The target was the anti-sigma factor antagonist.

Target sequence: MIITKTTDGTSLTLVLEGRLDTMTAPQLESELRDSIEGIDKLFLDFASLEYISSAGLRILLSTQKIMNKQGSMVIRNANEGVMDIFDITGFADILTIE

Starting antibody Fv, numbered sequentially along each chain: VH: QVQLVQSGAEVKKPGASVKVSCKASGYGLTDVQMNWMRQAPGQGLEWMGWIVIKYDRAKYADKFQGRVTFTLDTSISTAYMELSRLRSDDTAVYYCARIEYFSPDKEYWGQGTLVTVSS VL: DVVMTQSPLSLPVTLGQPASISCRSSQSLVNSFGPSRLHWYLQKPGQSPQLLIYKASNRVSGVPDRFSGSGSGTDFTLKISRVEAEDVGVYYCMQDLQSPPTFGQGTKLEIK

Structure prediction before any mutation:
């Protein structure tokens, strides 16, 4: 999975390409751990994200909990399959999705 | 091959509660949304809500809010629906339906449980 | 709540002939993230409902290709190209784009 990071002041944008699964979830977790401190606006761009597993969902949930305390998180450009996962797990009710 | 086996028919008086069980065989209930529907005699289907135990999420239809509770015991692969303060218009066949997160076209229904509420 | 209205409510059909069931929603089911979340179920006599078509036009694995779904917005159609005896039962449309999920009142298909 390819992660492209852009920081603008206290705003952080991560562009994810490929699959967010058990094999790649640690990569995203490490990137967030290194970059999320002091961020009040987190954007996750899913335009090139093909798939999300339960491991990926767990990272999104933990990150949402962090961002509830320090600002906001917005998910952009999720495809139909990823949106189905968000709906069926109940995550669509707690995530901000554009 | 997934089967959902529901508890047997029940006859209740108004004001009582009922607890319907839904046991999964074959596979567990960790990556599923468990839905509950009902169907009054000779009528259509009505959604009651769902539970997602892995993420501690549940949703109840507004008309059942405060009267219905969904639970799930993963150790015995059994979901439960409890409906309280029963009324005669709660007479229906109650269904559980299991949907897998990662295969949402794989939808499995229990055989239904008739609950009759009469004085 | 989104009201789902089916037509006809009773559908007698001669074996081997086509059948068509209409479903209309009280609100648009246009979905900005994908196809309309409009689904079709069959409840055969004495059985639980079973999913046939999801997201307007996708057949569930194992559903015969004589079943097809179409439509968008507020108007959706289920077609059976050649009715067989095993197709008897009540057909429901259901939307789950807007909470709560809601079902149509059902269309009873019978062989005449």
């Amino acid at each position: 999975m390819i992660i492209t990071k852009t920081t603008d002041g206290t705003s952080l944008t991560l562009v994810l390409e490929g699959r967010l699964d058990t094999m790649t979830a640690p990569q995203l977790e490490s990137e967030l751990r290194d970059s999320i401190e002091g961020i009040d606006k987190l954007f996750l761009d899913f335009a090139s994200l093909e798939y999300i597993s339960s491991a990926g969902l767990r990272i999104l949930l933990s990150t949402q909990k962090i961002m509830n305390k320090q600002g906001s998180m917005v998910i952009r450009n999720a495809n139909e399959g990823v949106m189905d996962i968000f709906d069926i797990t109940g995550f669509a009710d707690i995530l901000t999705i554009e | 091959q997934v089967q959902l086996v529901q508890s047997g028919a029940e006859v209740k008086k108004p004001g009582a509660s009922v607890k319907v069980s839904c046991k999964a065989s074959g596979y567990g209930l960790t990556d599923v949304q468990m839905n509950w529907m009902r169907q009054a005699p000779g009528q259509g289907l009505e959604w009651m809500g769902w539970i997602v135990i892995k993420y501690d999420r549940a949703k109840y239809a507004d008309k059942f809010q405060g009267r219905v509770t969904f639970t799930l015991d993963t150790s015995i692969s059994t979901a439960y629906m409890e409906l309280s303060r029963l009324r005669s218009d709660d007479t229906a066949v109650y269904y559980c339906a299991r949907i897998e997160y990662f295969s949402p076209d794989k939808e499995y229904w229990g055989q239904g449980t008739l609950v009759t509420v009469s004085s | 709540d989104v009201v789902m209205t089916q037509s006809p409510l009773s559908l007698p059909v001669t074996l081997g002939q086509p059948a068509s069931i209409s479903c209309r929603s009280s609100q648009s089911l246009v979905n900005s993230f994908g196809p309309s979340r409009l689904h079709w179920y069959l409840q055969k006599p004495g059985q639980s409902p079973q999913l046939l078509i999801y997201k307007a036009s996708n057949r569930v694995s194992g559903v015969p290709d004589r079943f097809s779904g179409s439509g968008s917005g507020t108007d959706f159609t289920l077609k059976i190209s050649r009715v067989e005896a095993e197709d008897v039962g009540v057909y429901y449309c259901m939307q789950d784009l807007q909470s709560p999920p809601t079902f149509g009142q059902g269309t009873k298909l019978e062989i005449k």

All structures and binding outcomes described here were predicted by a model, and none was measured experimentally.

Heavy-chain V52Q ranked far below the starting design, which served as the initial baseline. This CDR-H2 valine had rested against target T89, whereas the mutant could not be placed reliably on the target. A longer, polar side chain may have fitted poorly into a space suited to a compact, nonpolar one.

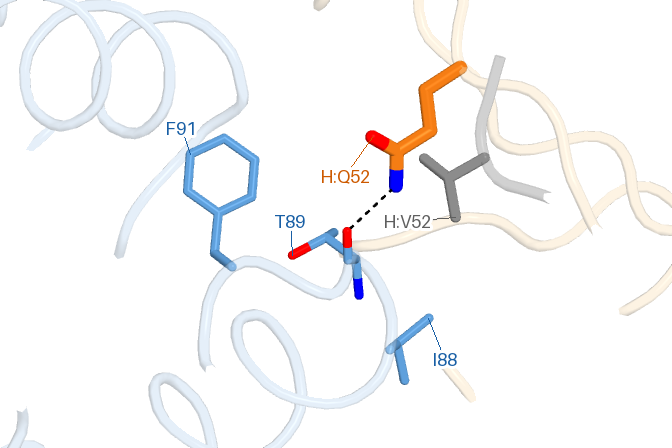
Heavy-chain V52Q near target I88, T89 and F91, with the old side chain in gray, the new one in orange and target residues in blue. Throughout, dashed lines are the polar contacts of just the one model drawn; the text counts only contacts that most of the models share.

Heavy-chain Y55P/F102Y with light-chain G34P made the modelled interaction much weaker. In the baseline, heavy-chain Y55 in CDR-H2 lay against target L57, T89 and F91, heavy-chain F102 in CDR-H3 met target S53, S54 and I85, and light-chain G34 in CDR-L1 grazed target E80. No dependable arrangement emerged for the mutant. The lost ring, the added hydroxyl or the backbone constraints of the prolines could each have been responsible.

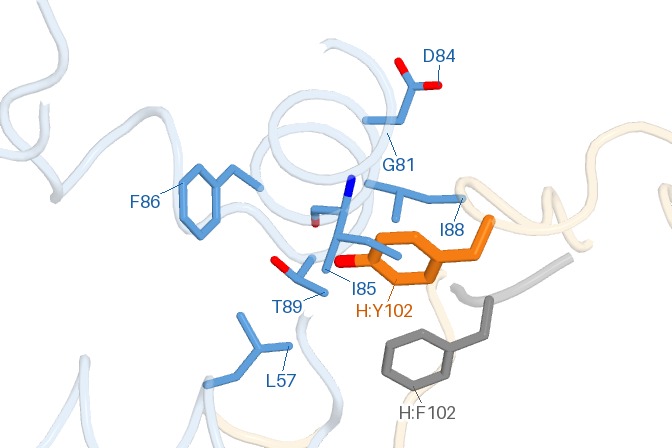
Heavy-chain F102Y, superimposed on the baseline pose, with target residues including D84, I85 and I88.

Heavy-chain Y101F had a large positive predicted effect. Both tyrosine and phenylalanine at this CDR-H3 position packed against target I88 and T89, so the contact partners alone did not explain the gain. Since only a hydroxyl was removed, a plausible inference was that this largely nonpolar patch preferred a ring without a polar group, which is costly to withdraw from water. The mutant became the baseline.

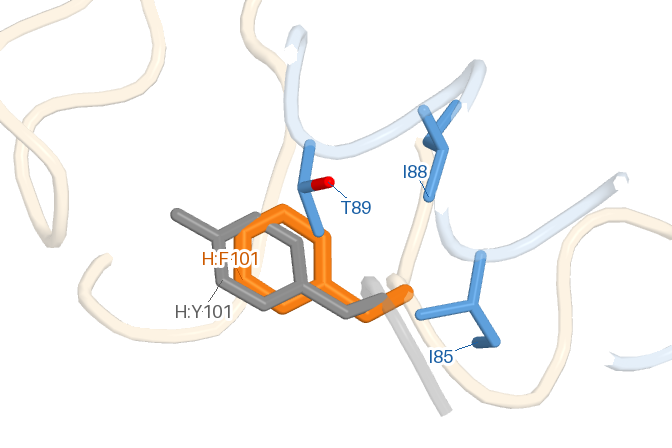
Heavy-chain Y101F beside target I85, I88 and T89.

Heavy-chain Y55I ranked lower than the new baseline. The tyrosine had contacted target T89 and F91, while isoleucine kept F91, lost T89 and reached G90 and I94. Hydrophobic contact therefore persisted, but in this background a branched side chain apparently covered the surface less well than the ring.

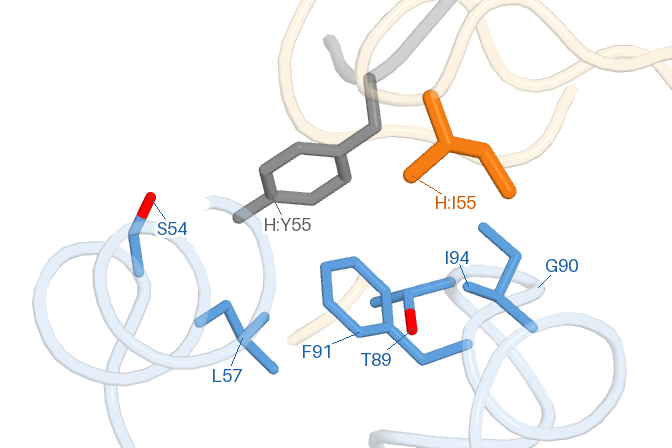
Heavy-chain Y55I with target residues including T89, G90, F91 and I94.

With heavy-chain W50L, the antibody was much less likely to bind, by the model. The CDR-H2 tryptophan had lain over target G90, and the mutant's position on the target was uncertain. Glycine leaves the backbone exposed, and a broad, flat indole probably covered it in a way that leucine could not.

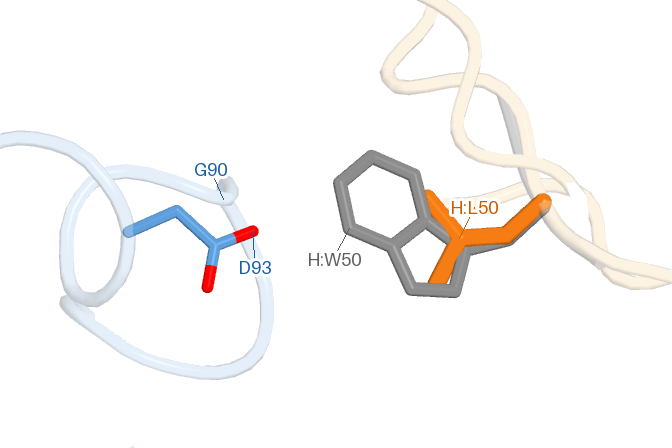
Heavy-chain W50L, overlaid on the baseline pose, near target G90 and D93.

The predicted effect of heavy-chain R57K/F101Y/F102L was strongly negative. Heavy-chain R57 in CDR-H2 had only brushed target T89, G90, D93 and I94, while the ring at 101 met target I88 and T89 and that at 102 met target S53 and I85. The mutant yielded no trustworthy contacts. Reversing the favorable Y101F replacement probably contributed, although the effects of the other replacements could not be separated from it.

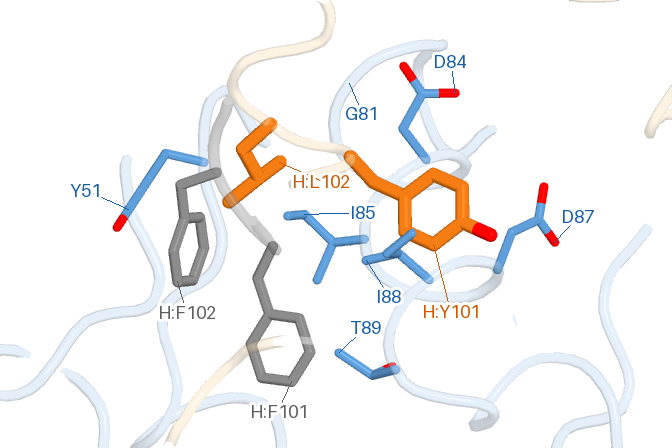
Heavy-chain F101Y/F102L, superimposed on the baseline pose, with target residues including Y51, I85, I88 and T89.

Heavy-chain K54P/Y55F with light-chain F33M weakened the modelled interaction. In CDR-H2, position 54 exchanged a marginal contact with target S54 for one with R58, and the new phenylalanine kept target F91 but left T89 for S54, L57 and R58. The CDR-L1 methionine preserved contact with target M83. Hydrogen bonds appeared from heavy-chain D31 to target S54 and from heavy-chain R57 to the target G90 backbone, so additional contacts did not ensure a higher rank.

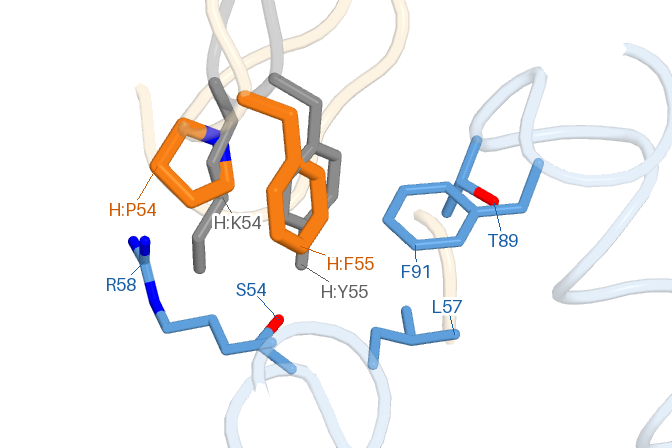
Heavy-chain K54P/Y55F with target S54, L57, R58, T89 and F91.

Heavy-chain Y55R ranked far lower than the baseline. The tyrosine had leaned on target T89 and F91, and with arginine the model settled on no convincing complex. A positive charge was probably ill suited to this hydrophobic surface.

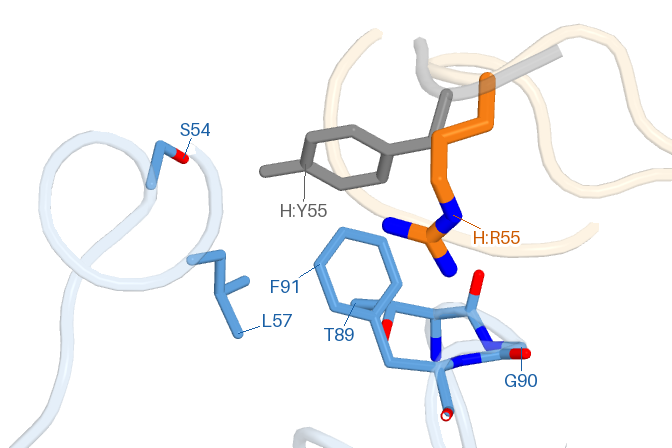
Heavy-chain Y55R, overlaid on the baseline pose, with target residues including L57, T89 and F91.

Combining heavy-chain K59Y/I99Y with light-chain R37H made binding much less likely, by the model. In the baseline, heavy-chain K59 in CDR-H2 lay just within reach of target D93, heavy-chain I99 in CDR-H3 packed against target I88, and light-chain R37 in CDR-L1 formed a salt bridge with target D84. The mutant's placement was unresolved. Histidine, being shorter and mostly neutral, was unlikely to sustain the salt bridge, but crowding by either tyrosine was also possible.

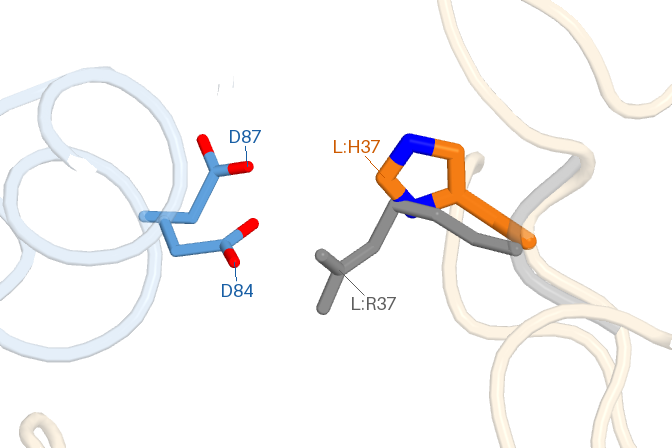
Light-chain R37H, superimposed on the baseline pose, near target D84 and D87.

Heavy-chain V52Y had a large negative predicted effect. The valine's contact with target T89 gave way to a complex too uncertain to interpret. Together with the glutamine mutant, this suggested that the position had little room for a larger side chain, whether amide or aromatic.

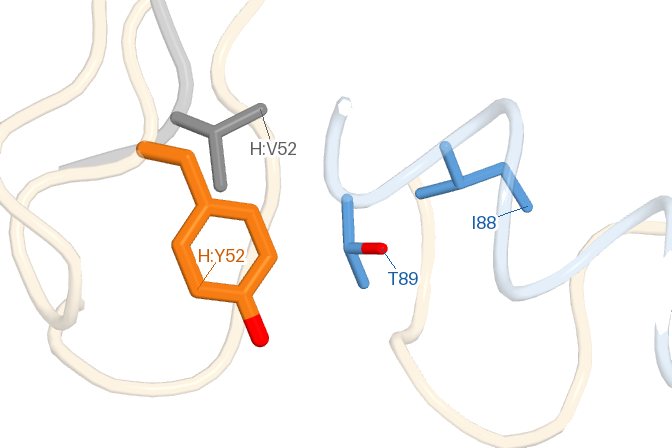
Heavy-chain V52Y beside target I88 and T89.

With heavy-chain I53E/K54L and light-chain P35V, the modelled interaction became stronger. Heavy-chain K54 had only skimmed target S54, whereas leucine settled against target L57, R58, T89 and F91. Heavy-chain position 53 made no consistent contact in either form, and light-chain position 35 in CDR-L1 stayed against target E80. Elsewhere, heavy-chain D31 gained a hydrogen bond to target S54, heavy-chain Y55 bonded to the backbone of target T89 and G90, and heavy-chain V52 lost its contact with target T89. The leucine's hydrophobic packing offered a plausible explanation, but no mutant isolated it. All three replacements were carried into the baseline.

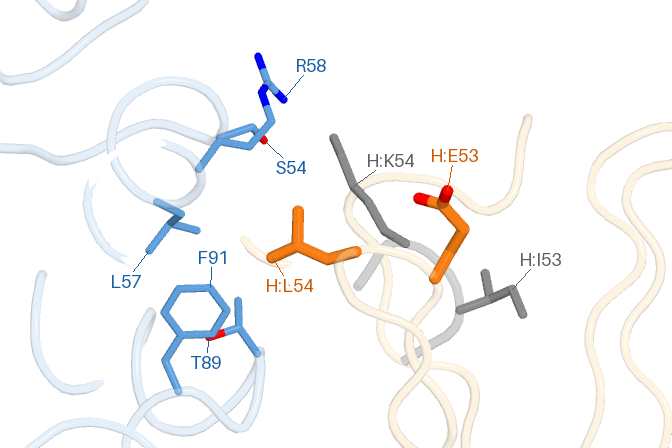
Heavy-chain I53E/K54L with target S54, L57, R58, T89 and F91.

Heavy-chain D31H/Y55N with light-chain F33Q ranked far below this baseline. In CDR-H1, the histidine touched target S54 without the aspartate's hydrogen bond. Heavy-chain Y55 had bonded to the backbone of target T89, G90 and F91, of which asparagine kept only the bond to T89, although it still lay against F91 and I94. The light-chain glutamine retained target E80 but lost N79 and M83. The decline probably reflected some combination of lost hydrogen bonds and reduced aromatic packing, which a new contact between heavy-chain R57 and target I94 did not offset.

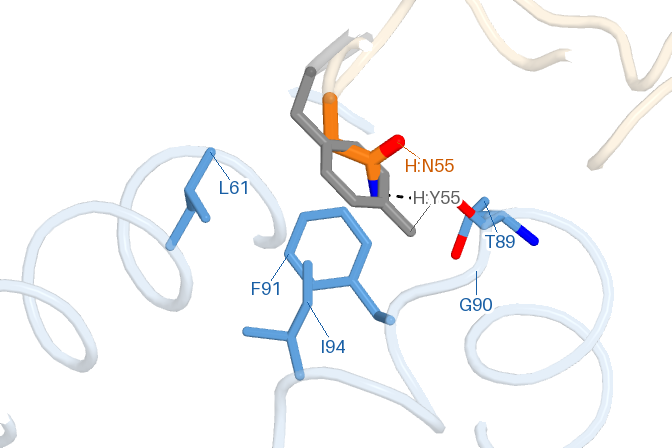
Heavy-chain Y55N with target L61, T89, G90, F91 and I94.

The heavy-chain E100V mutant was less likely to bind, by the model. Both residues at this CDR-H3 position made only glancing contact with target I88, so the interface contacts did not account for the result.

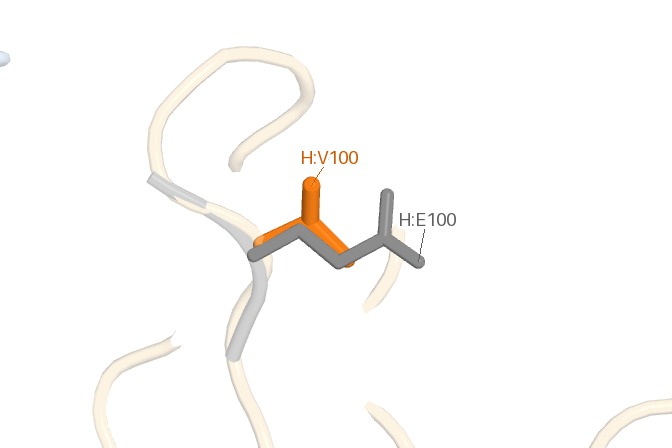
Heavy-chain E100V, with no target residue near enough to be drawn.

Heavy-chain P104I ranked higher and became the baseline. The CDR-H3 proline had lightly touched target I88, and isoleucine made similarly faint contact with D84 and I88. Meanwhile, heavy-chain Y55 gained packing against target L61 and lost its hydrogen bond to the target F91 backbone. With so little direct contact, the benefit may have come from releasing the proline's constraint on the loop.

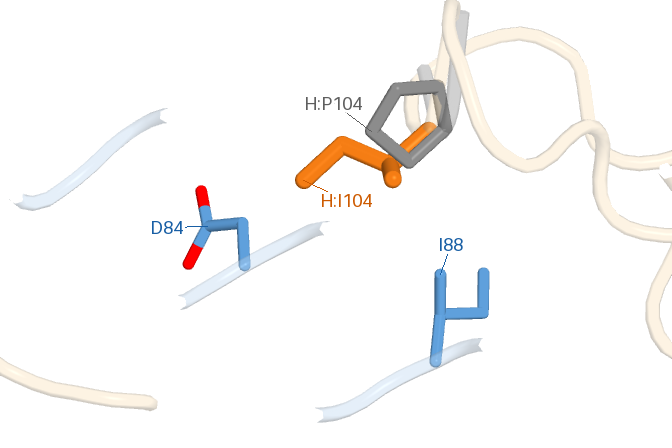
Heavy-chain P104I near target D84 and I88.

For heavy-chain D31S, the predicted effect was negative. Serine formed a hydrogen bond to target S54 just as aspartate had, leaving no lost contact to explain the difference. The carboxylate may have been the better acceptor, or its charge may have suited this part of the target.

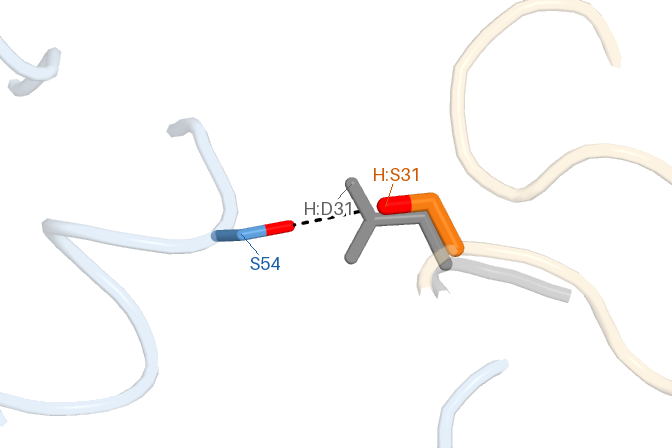
Heavy-chain D31S beside target S54.

Heavy-chain Y55I, made again on the current baseline, left the ranking essentially unchanged and was not retained. Isoleucine lay against target G90, F91 and I94, giving up the tyrosine's backbone hydrogen bonds and its packing with target L61 and T89. Heavy-chain V52 regained target T89, and heavy-chain F102 exchanged target Y51 for S54. The earlier cost of this replacement thus appeared to depend on its surroundings, perhaps because heavy-chain L54 now covered part of the same hydrophobic surface.

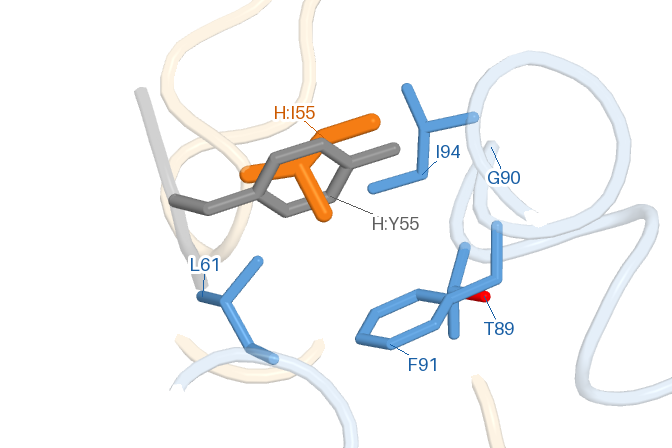
Heavy-chain Y55I with target L61, T89, G90, F91 and I94.

After heavy-chain I104L, the modelled interaction was about as strong as before, and the baseline kept isoleucine. Leucine sat more closely against target D84 and I88 without evident benefit, consistent with the inference that removing proline mattered more here than direct packing.

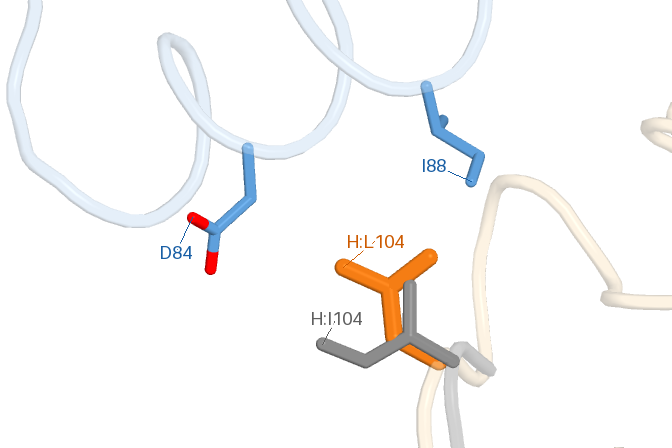
Heavy-chain I104L near target D84 and I88.

Heavy-chain Q33G/Y55A/I104L greatly weakened the modelled interaction. The CDR-H1 glutamine had both packed against target I88 and bonded to its backbone, whereas glycine offered only a hydrogen bond between backbones. Alanine touched target G90 and F91 but lacked the tyrosine's hydrogen bonds and its reach to L61, T89 and I94, while position 104 remained peripheral. Heavy-chain F101 also lost target I88, and heavy-chain F102 lost target Y51 and S53. A salt bridge from heavy-chain D31 to target R58 and new contacts from heavy-chain V32 and W50 to target I88 did not compensate. Because I104L alone had been neutral, one or both of the shortened side chains probably caused the decline.

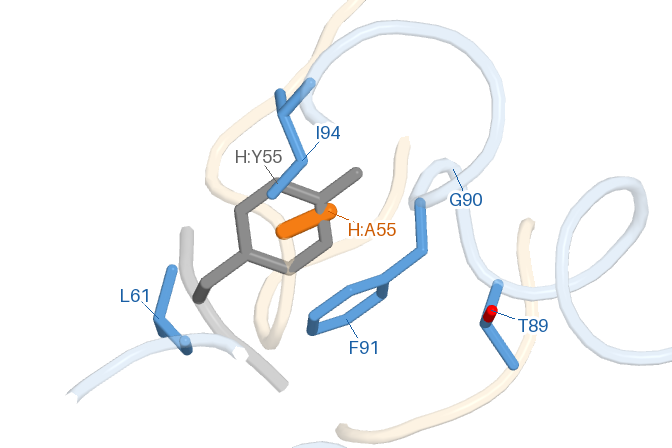
Heavy-chain Y55A with target L61, T89, G90, F91 and I94.

The best design overall carried heavy-chain I53E/K54L/Y101F/P104I and light-chain P35V. It ranked far above the starting design, and its interface was predicted with confidence.

Final sequence: VH: QVQLVQSGAEVKKPGASVKVSCKASGYGLTDVQMNWMRQAPGQGLEWMGWIVELYDRAKYADKFQGRVTFTLDTSISTAYMELSRLRSDDTAVYYCARIEFFSIDKEYWGQGTLVTVSS VL: DVVMTQSPLSLPVTLGQPASISCRSSQSLVNSFGVSRLHWYLQKPGQSPQLLIYKASNRVSGVPDRFSGSGSGTDFTLKISRVEAEDVGVYYCMQDLQSPPTFGQGTKLEIK

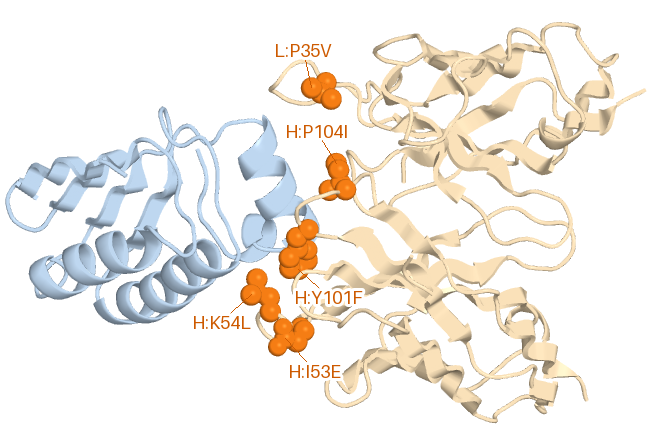
The whole final complex, with the target in pale blue, the antibody in pale orange and side chains that differ from the start as orange spheres.

Taken together, the predictions favored hydrophobic coverage of the target surface around I88, T89, G90 and F91. On the heavy chain, this meant phenylalanine rather than tyrosine at 101, tryptophan at 50 and a compact valine at 52, each supported by single replacements. Heavy-chain position 55 called for a sizeable hydrophobic side chain, with isoleucine matching tyrosine only in the later background. Heavy-chain Q33, L54, I99 and F102 and light-chain F33 and V35 extended the packing, although they were varied only in combination. Around this core, the preferred design paired heavy-chain D31 with target S54 and met the target's acidic residues with basic ones: heavy-chain R57 and K59 at D93, light-chain R37 at D84, and light-chain K55 at E80 and D84. These salt bridges were not tested individually. On the heavy chain, the predictions disfavored larger residues at 52, arginine at 55, leucine at 50, serine at 31, valine at 100 and proline at 104, as well as combinations that stripped aromatic side chains from the interface.